# A nanobody against a cupin barrel protein

The target is a cupin 2 conserved barrel domain-containing protein from Bacteroidota, and the sequence used here may be a single domain of it.

Target sequence: MKSTSDSVPAVRLVNSPDGTSNFEIGRIPTLKQMNTTAFWISTTTEEWEKEVHTAPRKQYVVTLKGKIRFKVSNGSTFLIEPGIILLAEDVEGEGHSWKIEEGEQWERLYIPMTDNADDFFIQDSE

The binding site combines a helical stretch (Glu47, Trp48, Glu49), strand residues Trp40 and Tyr110, and several loops. These loops supply Glu46, the segment from Thr54 to Arg57, the segment from Val91 to Gly93, and Asp115. The surface is largely acidic and aromatic, with Arg57 adding a positive charge.

The binder is a nanobody of 114 residues, numbered sequentially along the chain rather than by an antibody scheme.

Starting sequence: QVQLVETGGGLVQPGGSLRLSCTASGFLVKNNAFTWYRQAPGKQRELVAVISISGKYTNYTDSVRGRFTISRDNTKNMVYLQMNSLKPEDTAVYYCNVPGMGSWGQGTQVTVSS

Structure prediction before any mutation:
Amino acid sequence: MKSTSDSVPAVRLVNSPDGTSNFEIGRIPTLKQMNTTAFWISTTTEEWEKEVHTAPRKQYVVTLKGKIRFKVSNGSTFLIEPGIILLAEDVEGEGHSWKIEEGEQWERLYIPMTDNADDFFIQDSE
Amino acid sequence: QVQLVETGGGLVQPGGSLRLSCTASGFLVKNNAFTWYRQAPGKQRELVAVISISGKYTNYTDSVRGRFTISRDNTKNMVYLQMNSLKPEDTAVYYCNVPGMGSWGQGTQVTVSS
Repeated sequence: MKSTSDSVPAVRLVNSPDGTSNFEIGRIPTLKQMNTTAFWISTTTEEWEKEVHTAPRKQYVVTLKGKIRFKVSNGSTFLIEPGIILLAEDVEGEGHSWKIEEGEQWERLYIPMTDNADDFFIQDSE
Repeated sequence: QVQLVETGGGLVQPGGSLRLSCTASGFLVKNNAFTWYRQAPGKQRELVAVISISGKYTNYTDSVRGRFTISRDNTKNMVYLQMNSLKPEDTAVYYCNVPGMGSWGQGTQVTVSS
């Protein structure tokens, strides 16, 4: 996945209708205004994150450092690293897990989405 | 700013019940999952329960499963932990927390003693 002048690569974690987690590969267009209430930085792994868990809220996750492997309900995986935006939207159901694949820590911004906001995600065609 | 205030703790006999309450305030409180943690003297803080945004999905540490129930009331901006069949090993300070935000309240003491 590579950035263009028009978009940045993204992966969206979602719930399937049966309650399983899944992911979609795509992009977010540049120059779209996105509202949030506040954002913050994290570098730690909390206890609730060490096993399978849901997204605690709908949010963008922007990686500053680290390479992180995510795994969804059917065992499929994807990588998150600087330059790829994660949209964590699997707020119910079975959830996902992740591990730091390279580096010591996952340095990331959490940017909550507001109620009913457009996430501007455009799924890649096959 | 996120603020969390826990209440409802106290001294109770083994087999008794307590209901803990968590008042949460700050941005996006109503759109968040919540957790309860506890910390016994000389031990690290441990996860007790998790509840999803809608309240539809919950999970518990094994030692409390079937005895404790996490719930939420978004209209009152409250999260609860109903604790039944309490045991001496449940003695701890209990904290509610919003996953990923790192803010902690003072907690509420639960003491189970005969």

In the binder's CDR1, Lys30 and Asn31 engage target Asp115, Asn32 hydrogen bonds to target Arg57, and Ala33 pairs its backbone with target Pro56. CDR2 gathers around target Glu92, while CDR3 lies against target Trp40, Glu46 and Trp48. Framework residues Tyr37 and Leu47 rest on the target's helix.

Every structure and outcome here comes from prediction, and none from experiment. Each design makes substitutions in the template, meaning the best design so far, and is compared with it. Substitutions always refer to the binder.

## CDR3 and the neighbouring loops

Gly100Tyr, in CDR3, lowers predicted affinity. The glycine uses only its backbone, hydrogen bonding to target Trp40 and Glu46. Tyrosine keeps those bonds, lies against target Trp40, Trp48 and Pro56, and adds hydrogen bonds to target Glu49 and Tyr110. The contacts alone do not explain the loss. Burying a ring here may cost more in strain or displaced water than it returns.

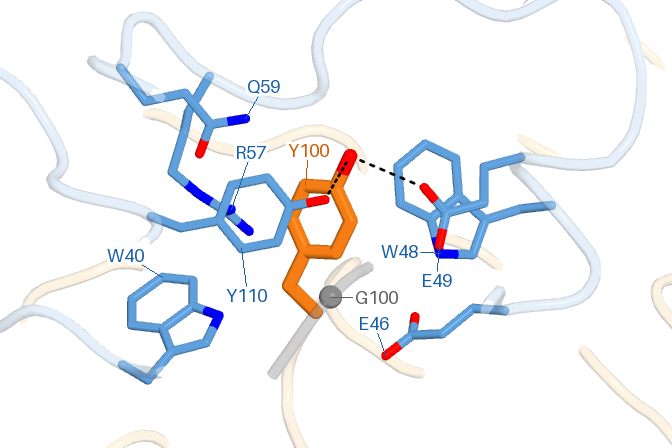
Gly100Tyr near target Trp40, Glu46, Trp48, Glu49 and Tyr110, with the old side chain gray, the new one orange and target residues blue. These views use one predicted model apiece and draw its polar contacts as dashes; the text goes by what most predictions agree on, which may be fewer bonds.

Phe27His + Pro99Leu is predicted to be deleterious. Neither residue at CDR1 position 27 makes a lasting contact. In CDR3, leucine reproduces the proline's contacts with target Trp48 and Pro56 and its backbone bond to target Arg57. Elsewhere, however, binder Lys30 loses its salt bridge, Tyr37 leaves the helix, and Gly100 loses its bond to target Trp40. Proline restricts the backbone, so its removal may loosen the loop, but either substitution could be responsible.

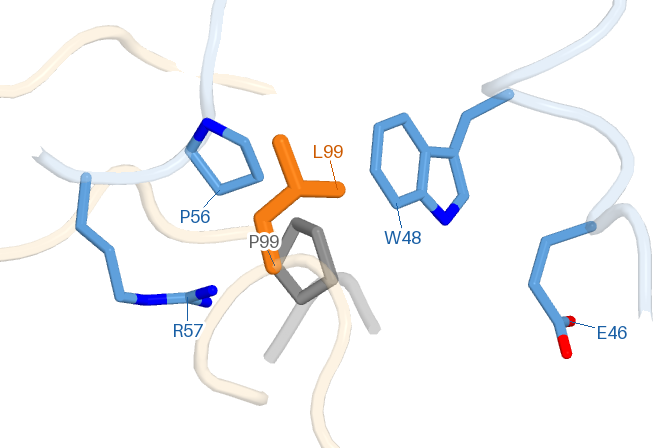
Pro99Leu beside target Glu46, Trp48, Pro56 and Arg57.

Leu28Pro + Tyr57Ser ranks higher and becomes the template. In CDR1, the leucine has no consistent partner, whereas proline rests against target Thr37. In CDR2, the tyrosine lies over target Glu92 and Gly93, and serine replaces this with a hydrogen bond to the Gly93 backbone. Binder Tyr37 loses its contact with target Glu47. A stiffer CDR1 and a compact polar side chain in CDR2 are both plausible sources of the gain, and this design cannot separate them.

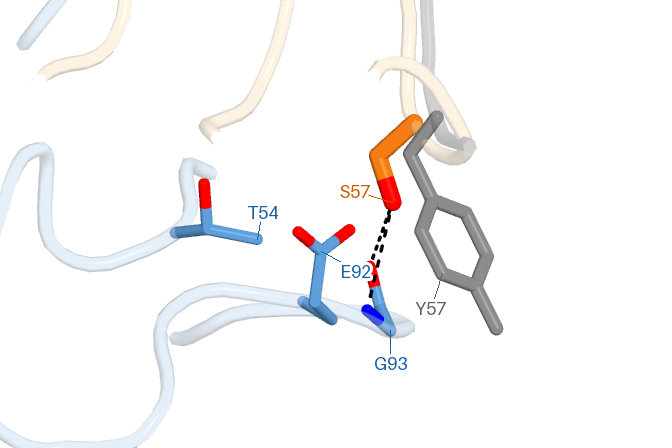
Tyr57Ser near target Thr54, Glu92 and Gly93.

## The surface around target Trp40

Ala33Leu + Gly100Ser is expected to hurt. The CDR1 leucine keeps the alanine's backbone pairing with target Pro56 and also reaches target Trp48. Serine adds a side-chain hydrogen bond to target Glu46, but now only leans on target Trp40 instead of bonding to it. Binder Thr35 and Tyr37 gain contacts with the helix, while Lys30 loses its salt bridge and Met101 leaves target Trp40. The added bulk may shift the binder toward the helix at the expense of other contacts.

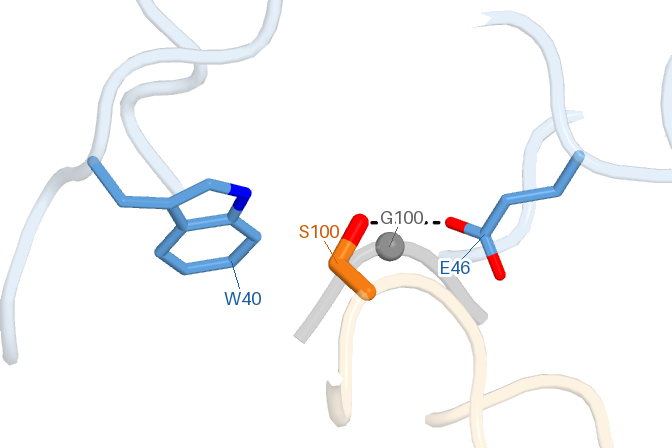
Gly100Ser beside target Trp40 and Glu46.

With Gly100Trp + Met101Ile, predicted affinity decreases sharply. Tryptophan spreads across the target from Trp40 and Ser42 to Glu49 and Tyr110, yet of the glycine's backbone bonds it keeps only the one to Glu46. Isoleucine fails to hold the methionine's contact with target Trp40. As with tyrosine, a large ring at position 100 touches more surface without improving the prediction, although here the neighbouring substitution may share the blame.

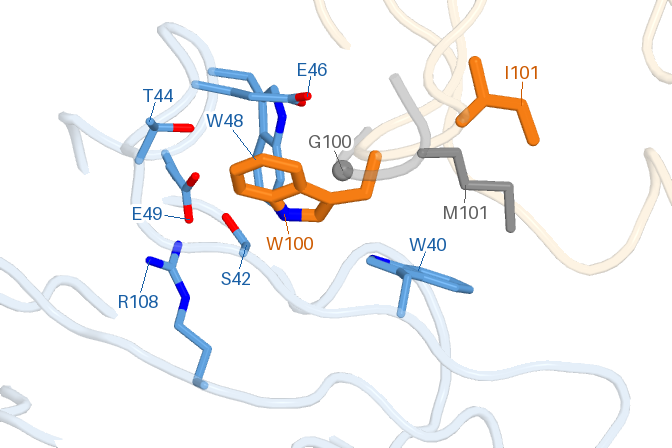
Gly100Trp + Met101Ile among target Trp40, Ser42, Glu46, Trp48 and Glu49.

Met101Val is predicted to be neutral, so the template keeps methionine. Valine still lies against target Trp40, binder Phe27 joins it there, and binder Tyr37 regains target Glu47. A shorter hydrophobic side chain appears sufficient at position 101. This hints that tryptophan was the larger problem in the previous design, though valine is an imperfect stand-in for isoleucine.

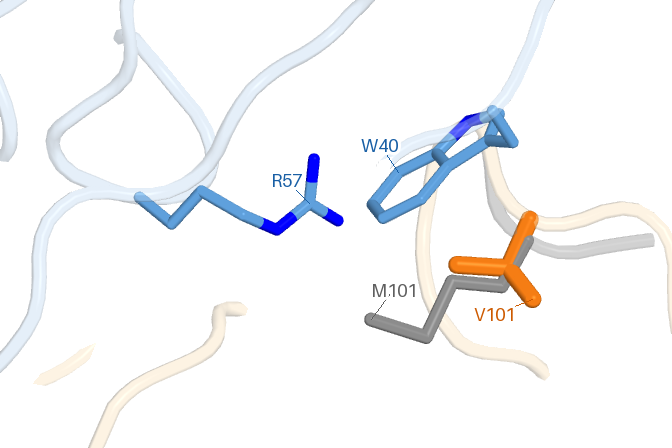
Met101Val near target Trp40 and Arg57.

## CDR2 and the target's Glu92 loop

Thr35Phe + Ser54Asp is predicted to destabilize the complex. The CDR1 threonine only grazes target Trp48, and phenylalanine makes fuller contact. In CDR2, aspartate keeps the backbone bond to target Glu92 but replaces the serine's side-chain hydrogen bond with a close approach of negative charges. Binder Gly100 also loses its backbone bonds, and binder Leu47 loses target Glu47. Charge repulsion is one likely cost, and the new ring may also push CDR3 out of place.

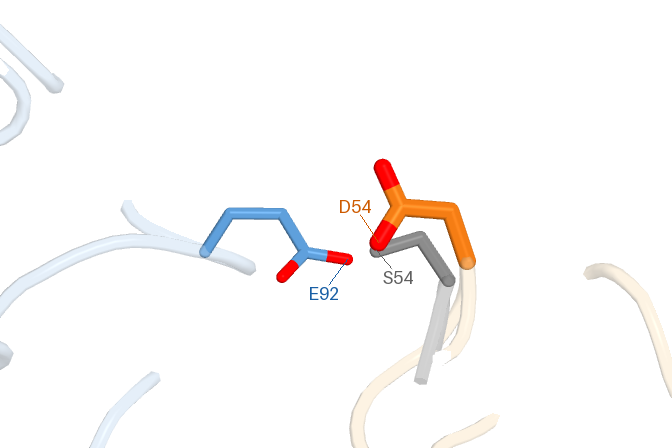
Ser54Asp next to target Glu92.

Thr35Gly + Ser52Asp ranks far lower. The prediction does not settle on a reliable binding arrangement, so the new contacts cannot be read. In the template, binder Ser52 hydrogen bonds to target Glu92, and aspartate would put a negative charge there in place of a hydrogen-bond donor. Glycine removes the small side chain near target Trp48 and may make the binder's backbone more flexible. Either could contribute.

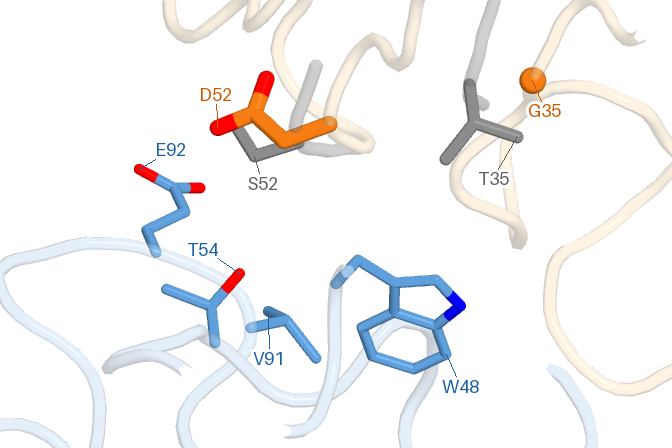
Ser52Asp + Thr35Gly, shown with target Trp48, Thr54, Val91 and Glu92.

Ser57Gly + Gly100Ala is expected to hurt badly. Without its hydroxyl, binder position 57 loses the bond to the target Gly93 backbone and only brushes target Glu92. Alanine at position 100 touches target Tyr110 and keeps the backbone bond to target Trp40, but loses the one to Glu46. These small substitutions thus remove hydrogen bonds in separate parts of the interface, which may account for the size of the drop.

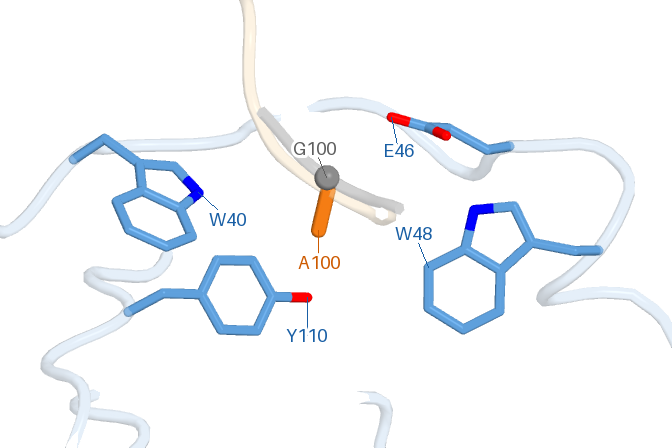
Gly100Ala among target Trp40, Glu46, Trp48 and Tyr110.

## CDR3 among the target's charged residues

Gly100Arg causes a large decrease in predicted affinity. Arginine retains the glycine's backbone bonds, forms salt bridges with target Glu46 and Glu49, and hydrogen bonds to target Ser42 and Thr44. It also comes close to the positive charge of target Arg108. That repulsion, together with the cost of confining a long charged side chain, may outweigh the attractive contacts. Salt bridges in a model do not guarantee a better design.

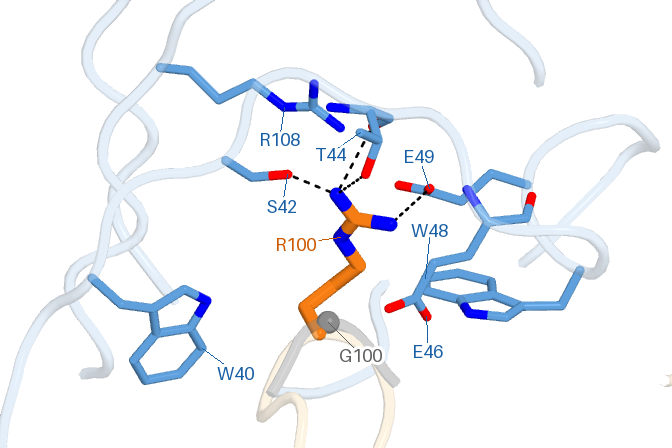
Gly100Arg among target Trp40, Ser42, Thr44, Glu46, Glu49 and Arg108.

Gly100Asp is predicted to be beneficial, and it is carried forward. Aspartate preserves the backbone bonds to target Trp40 and Glu46, touches target Tyr110, and forms a salt bridge with target Arg57. Binder Thr35 also settles against target Trp48. The gain comes despite the nearby negative charges of target Glu46 and Glu49. A reasonable inference is that aspartate is short enough to leave the backbone in place while reaching a positive partner, a combination that none of the earlier replacements offers.

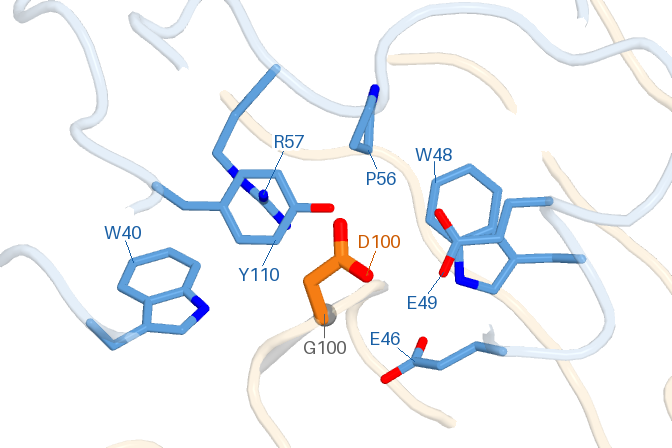
Gly100Asp among target Trp40, Glu46, Glu49, Arg57 and Tyr110.

## Contacts across the three binder loops

Asn31Leu + Pro99Ala ranks lower than the new template. The CDR1 leucine still touches target Asp115 but cannot make the asparagine's hydrogen bond. Alanine in CDR3 keeps the contact with target Trp48 and the backbone bond to target Arg57, while losing target Pro56. Binder Phe27 gains a contact with target Trp40, and binder Ser57 loses its bond to target Gly93. A greasy side chain beside a carboxylate and a less constrained CDR3 could each be costly.

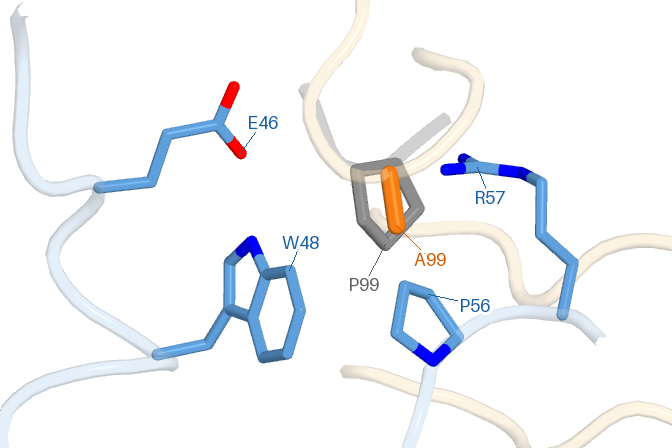
Pro99Ala beside target Glu46, Trp48, Pro56 and Arg57.

Ser57Gln leaves predicted affinity about the same, and serine stays. Glutamine makes the same kind of hydrogen bond to the target Gly93 backbone and also lies along target Glu92 and Gly93. The extra contact brings no clear benefit, suggesting that this CDR2 position has room for a longer polar side chain but no need of one.

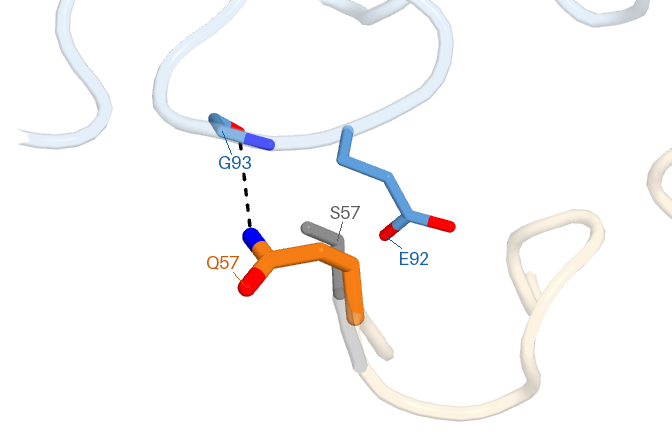
Ser57Gln next to target Glu92 and Gly93.

Asn31Arg + Pro99Ala is predicted to be strongly deleterious. Arginine turns the hydrogen bond with target Asp115 into a salt bridge, and alanine again loses target Pro56. Since Pro99Ala also accompanied Asn31Leu on this template, the deeper drop points to arginine being a poorer choice than leucine in this background. The contacts do not show why. One possibility is that binder Lys30 already satisfies Asp115, making another positive charge unwelcome.

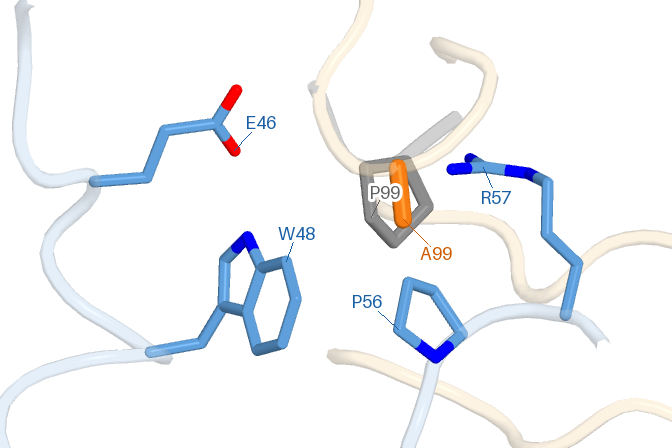
Pro99Ala with target Glu46, Trp48, Pro56 and Arg57 around it.

Ser57Asp + Asp100Lys ranks far below the template. No dependable docked structure emerges, so any explanation rests on the template's geometry. Aspartate at binder position 57 would lose the hydroxyl that bonds to target Gly93 and bring negative charge near target Glu92. Lysine at position 100 would reverse the charge that pairs with target Arg57. The latter echoes the poor showing of arginine there, but neither substitution is tested alone.

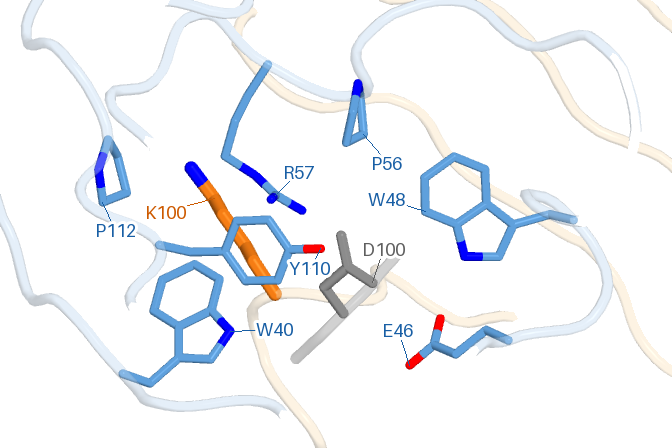
Asp100Lys, laid onto the earlier design's pose, among target Trp40, Glu46, Trp48, Arg57 and Tyr110.

## The CDR2 turn

Ser57Asn is predicted to be neutral, leaving the template unchanged. Asparagine gives up the serine's bond to the target Gly93 backbone and hydrogen bonds to target Glu92 instead. Serine, glutamine and asparagine therefore perform alike here, which suggests that an uncharged polar group matters more than its exact partner on this loop.

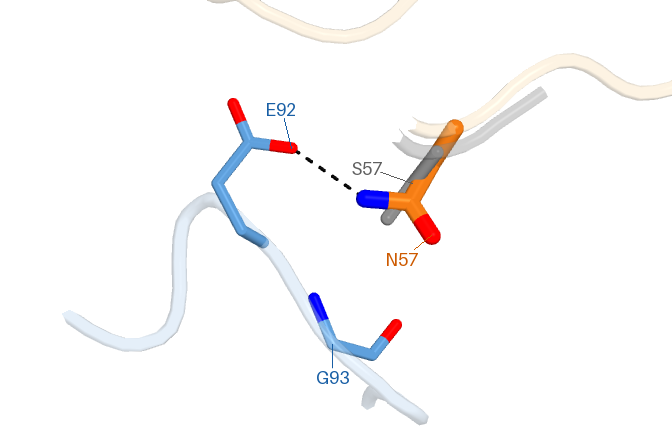
Ser57Asn beside target Glu92 and Gly93.

Ile53Val + Ser54Gly increases predicted affinity and gives a new template. Valine keeps the isoleucine's contact with target Val91 but no longer reaches target Pro56. Glycine loses the serine's side-chain bond to target Glu92 and retains the backbone bond. Meanwhile, binder Lys56 comes to lie against Glu92 and adds a backbone bond of its own. The smaller residues may let the turn wrap more closely around the glutamate, though the credit belongs to the pair.

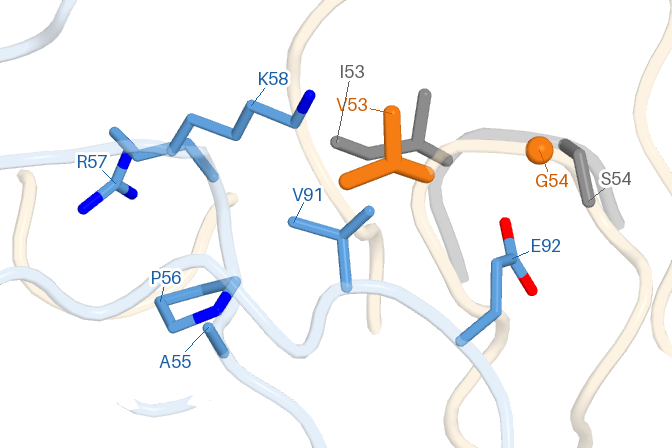
Ile53Val + Ser54Gly near target Pro56, Arg57, Val91 and Glu92.

Ser52Leu is predicted to destabilize the complex severely. The serine's hydrogen bond to target Glu92 disappears, and leucine makes only glancing contact with target Thr54, Val91 and Glu92. Farther away, binder Pro28 leaves target Thr37 and binder Leu47 leaves the helix, suggesting that the whole binder shifts. Together with the earlier design containing aspartate here, this argues that position 52 needs a small hydrogen-bond donor.

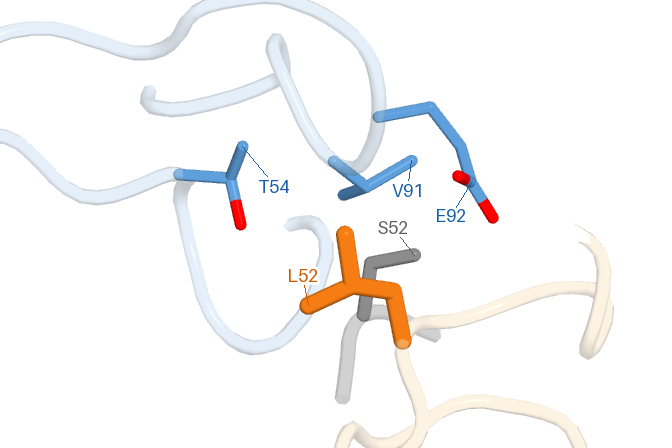
Ser52Leu near target Thr54, Val91 and Glu92.

## What this target wants from a binder

The best design overall carries Leu28Pro + Ile53Val + Ser54Gly + Tyr57Ser + Gly100Asp. It ranks far higher than the starting nanobody, and its interface is predicted with confidence.

Final sequence: QVQLVETGGGLVQPGGSLRLSCTASGFPVKNNAFTWYRQAPGKQRELVAVISVGGKSTNYTDSVRGRFTISRDNTKNMVYLQMNSLKPEDTAVYYCNVPDMGSWGQGTQVTVSS

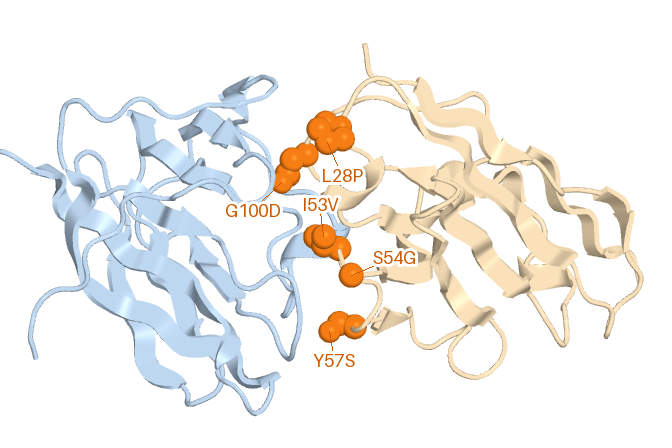
The whole final complex, with the target pale blue, the binder pale orange and the side chains that differ from the start as orange spheres.

In CDR3, the predictions favor aspartate at position 100, with its backbone bonded to target Trp40 and Glu46. Its salt bridge with target Arg57 is absent from the final model, so that pairing is an uncertain explanation for the preference. Proline at position 99 is worth keeping against target Trp48 and Pro56, although its replacements were only tested in pairs. Position 101 accepts methionine or valine against target Trp40.

In CDR2, they favor a compact turn around target Glu92: serine at position 52, valine and glycine at 53 and 54, and an uncharged polar residue at 57. In CDR1, the favored arrangement has Pro28 against target Thr37, Lys30 and Asn31 on target Asp115, and Asn32 and Ala33 holding target Arg57 and Pro56. Binder Thr35, Tyr37 and Leu47 cover the target's helix.

The predictions disfavor aromatic or long positive side chains at position 100 and a bulky hydrophobic one at position 52. Every design that brings an aspartate near target Glu92 also ranks lower, though always with a second substitution present. Across this site, the models favor small side chains that preserve backbone hydrogen bonds over large ones that simply add contacts.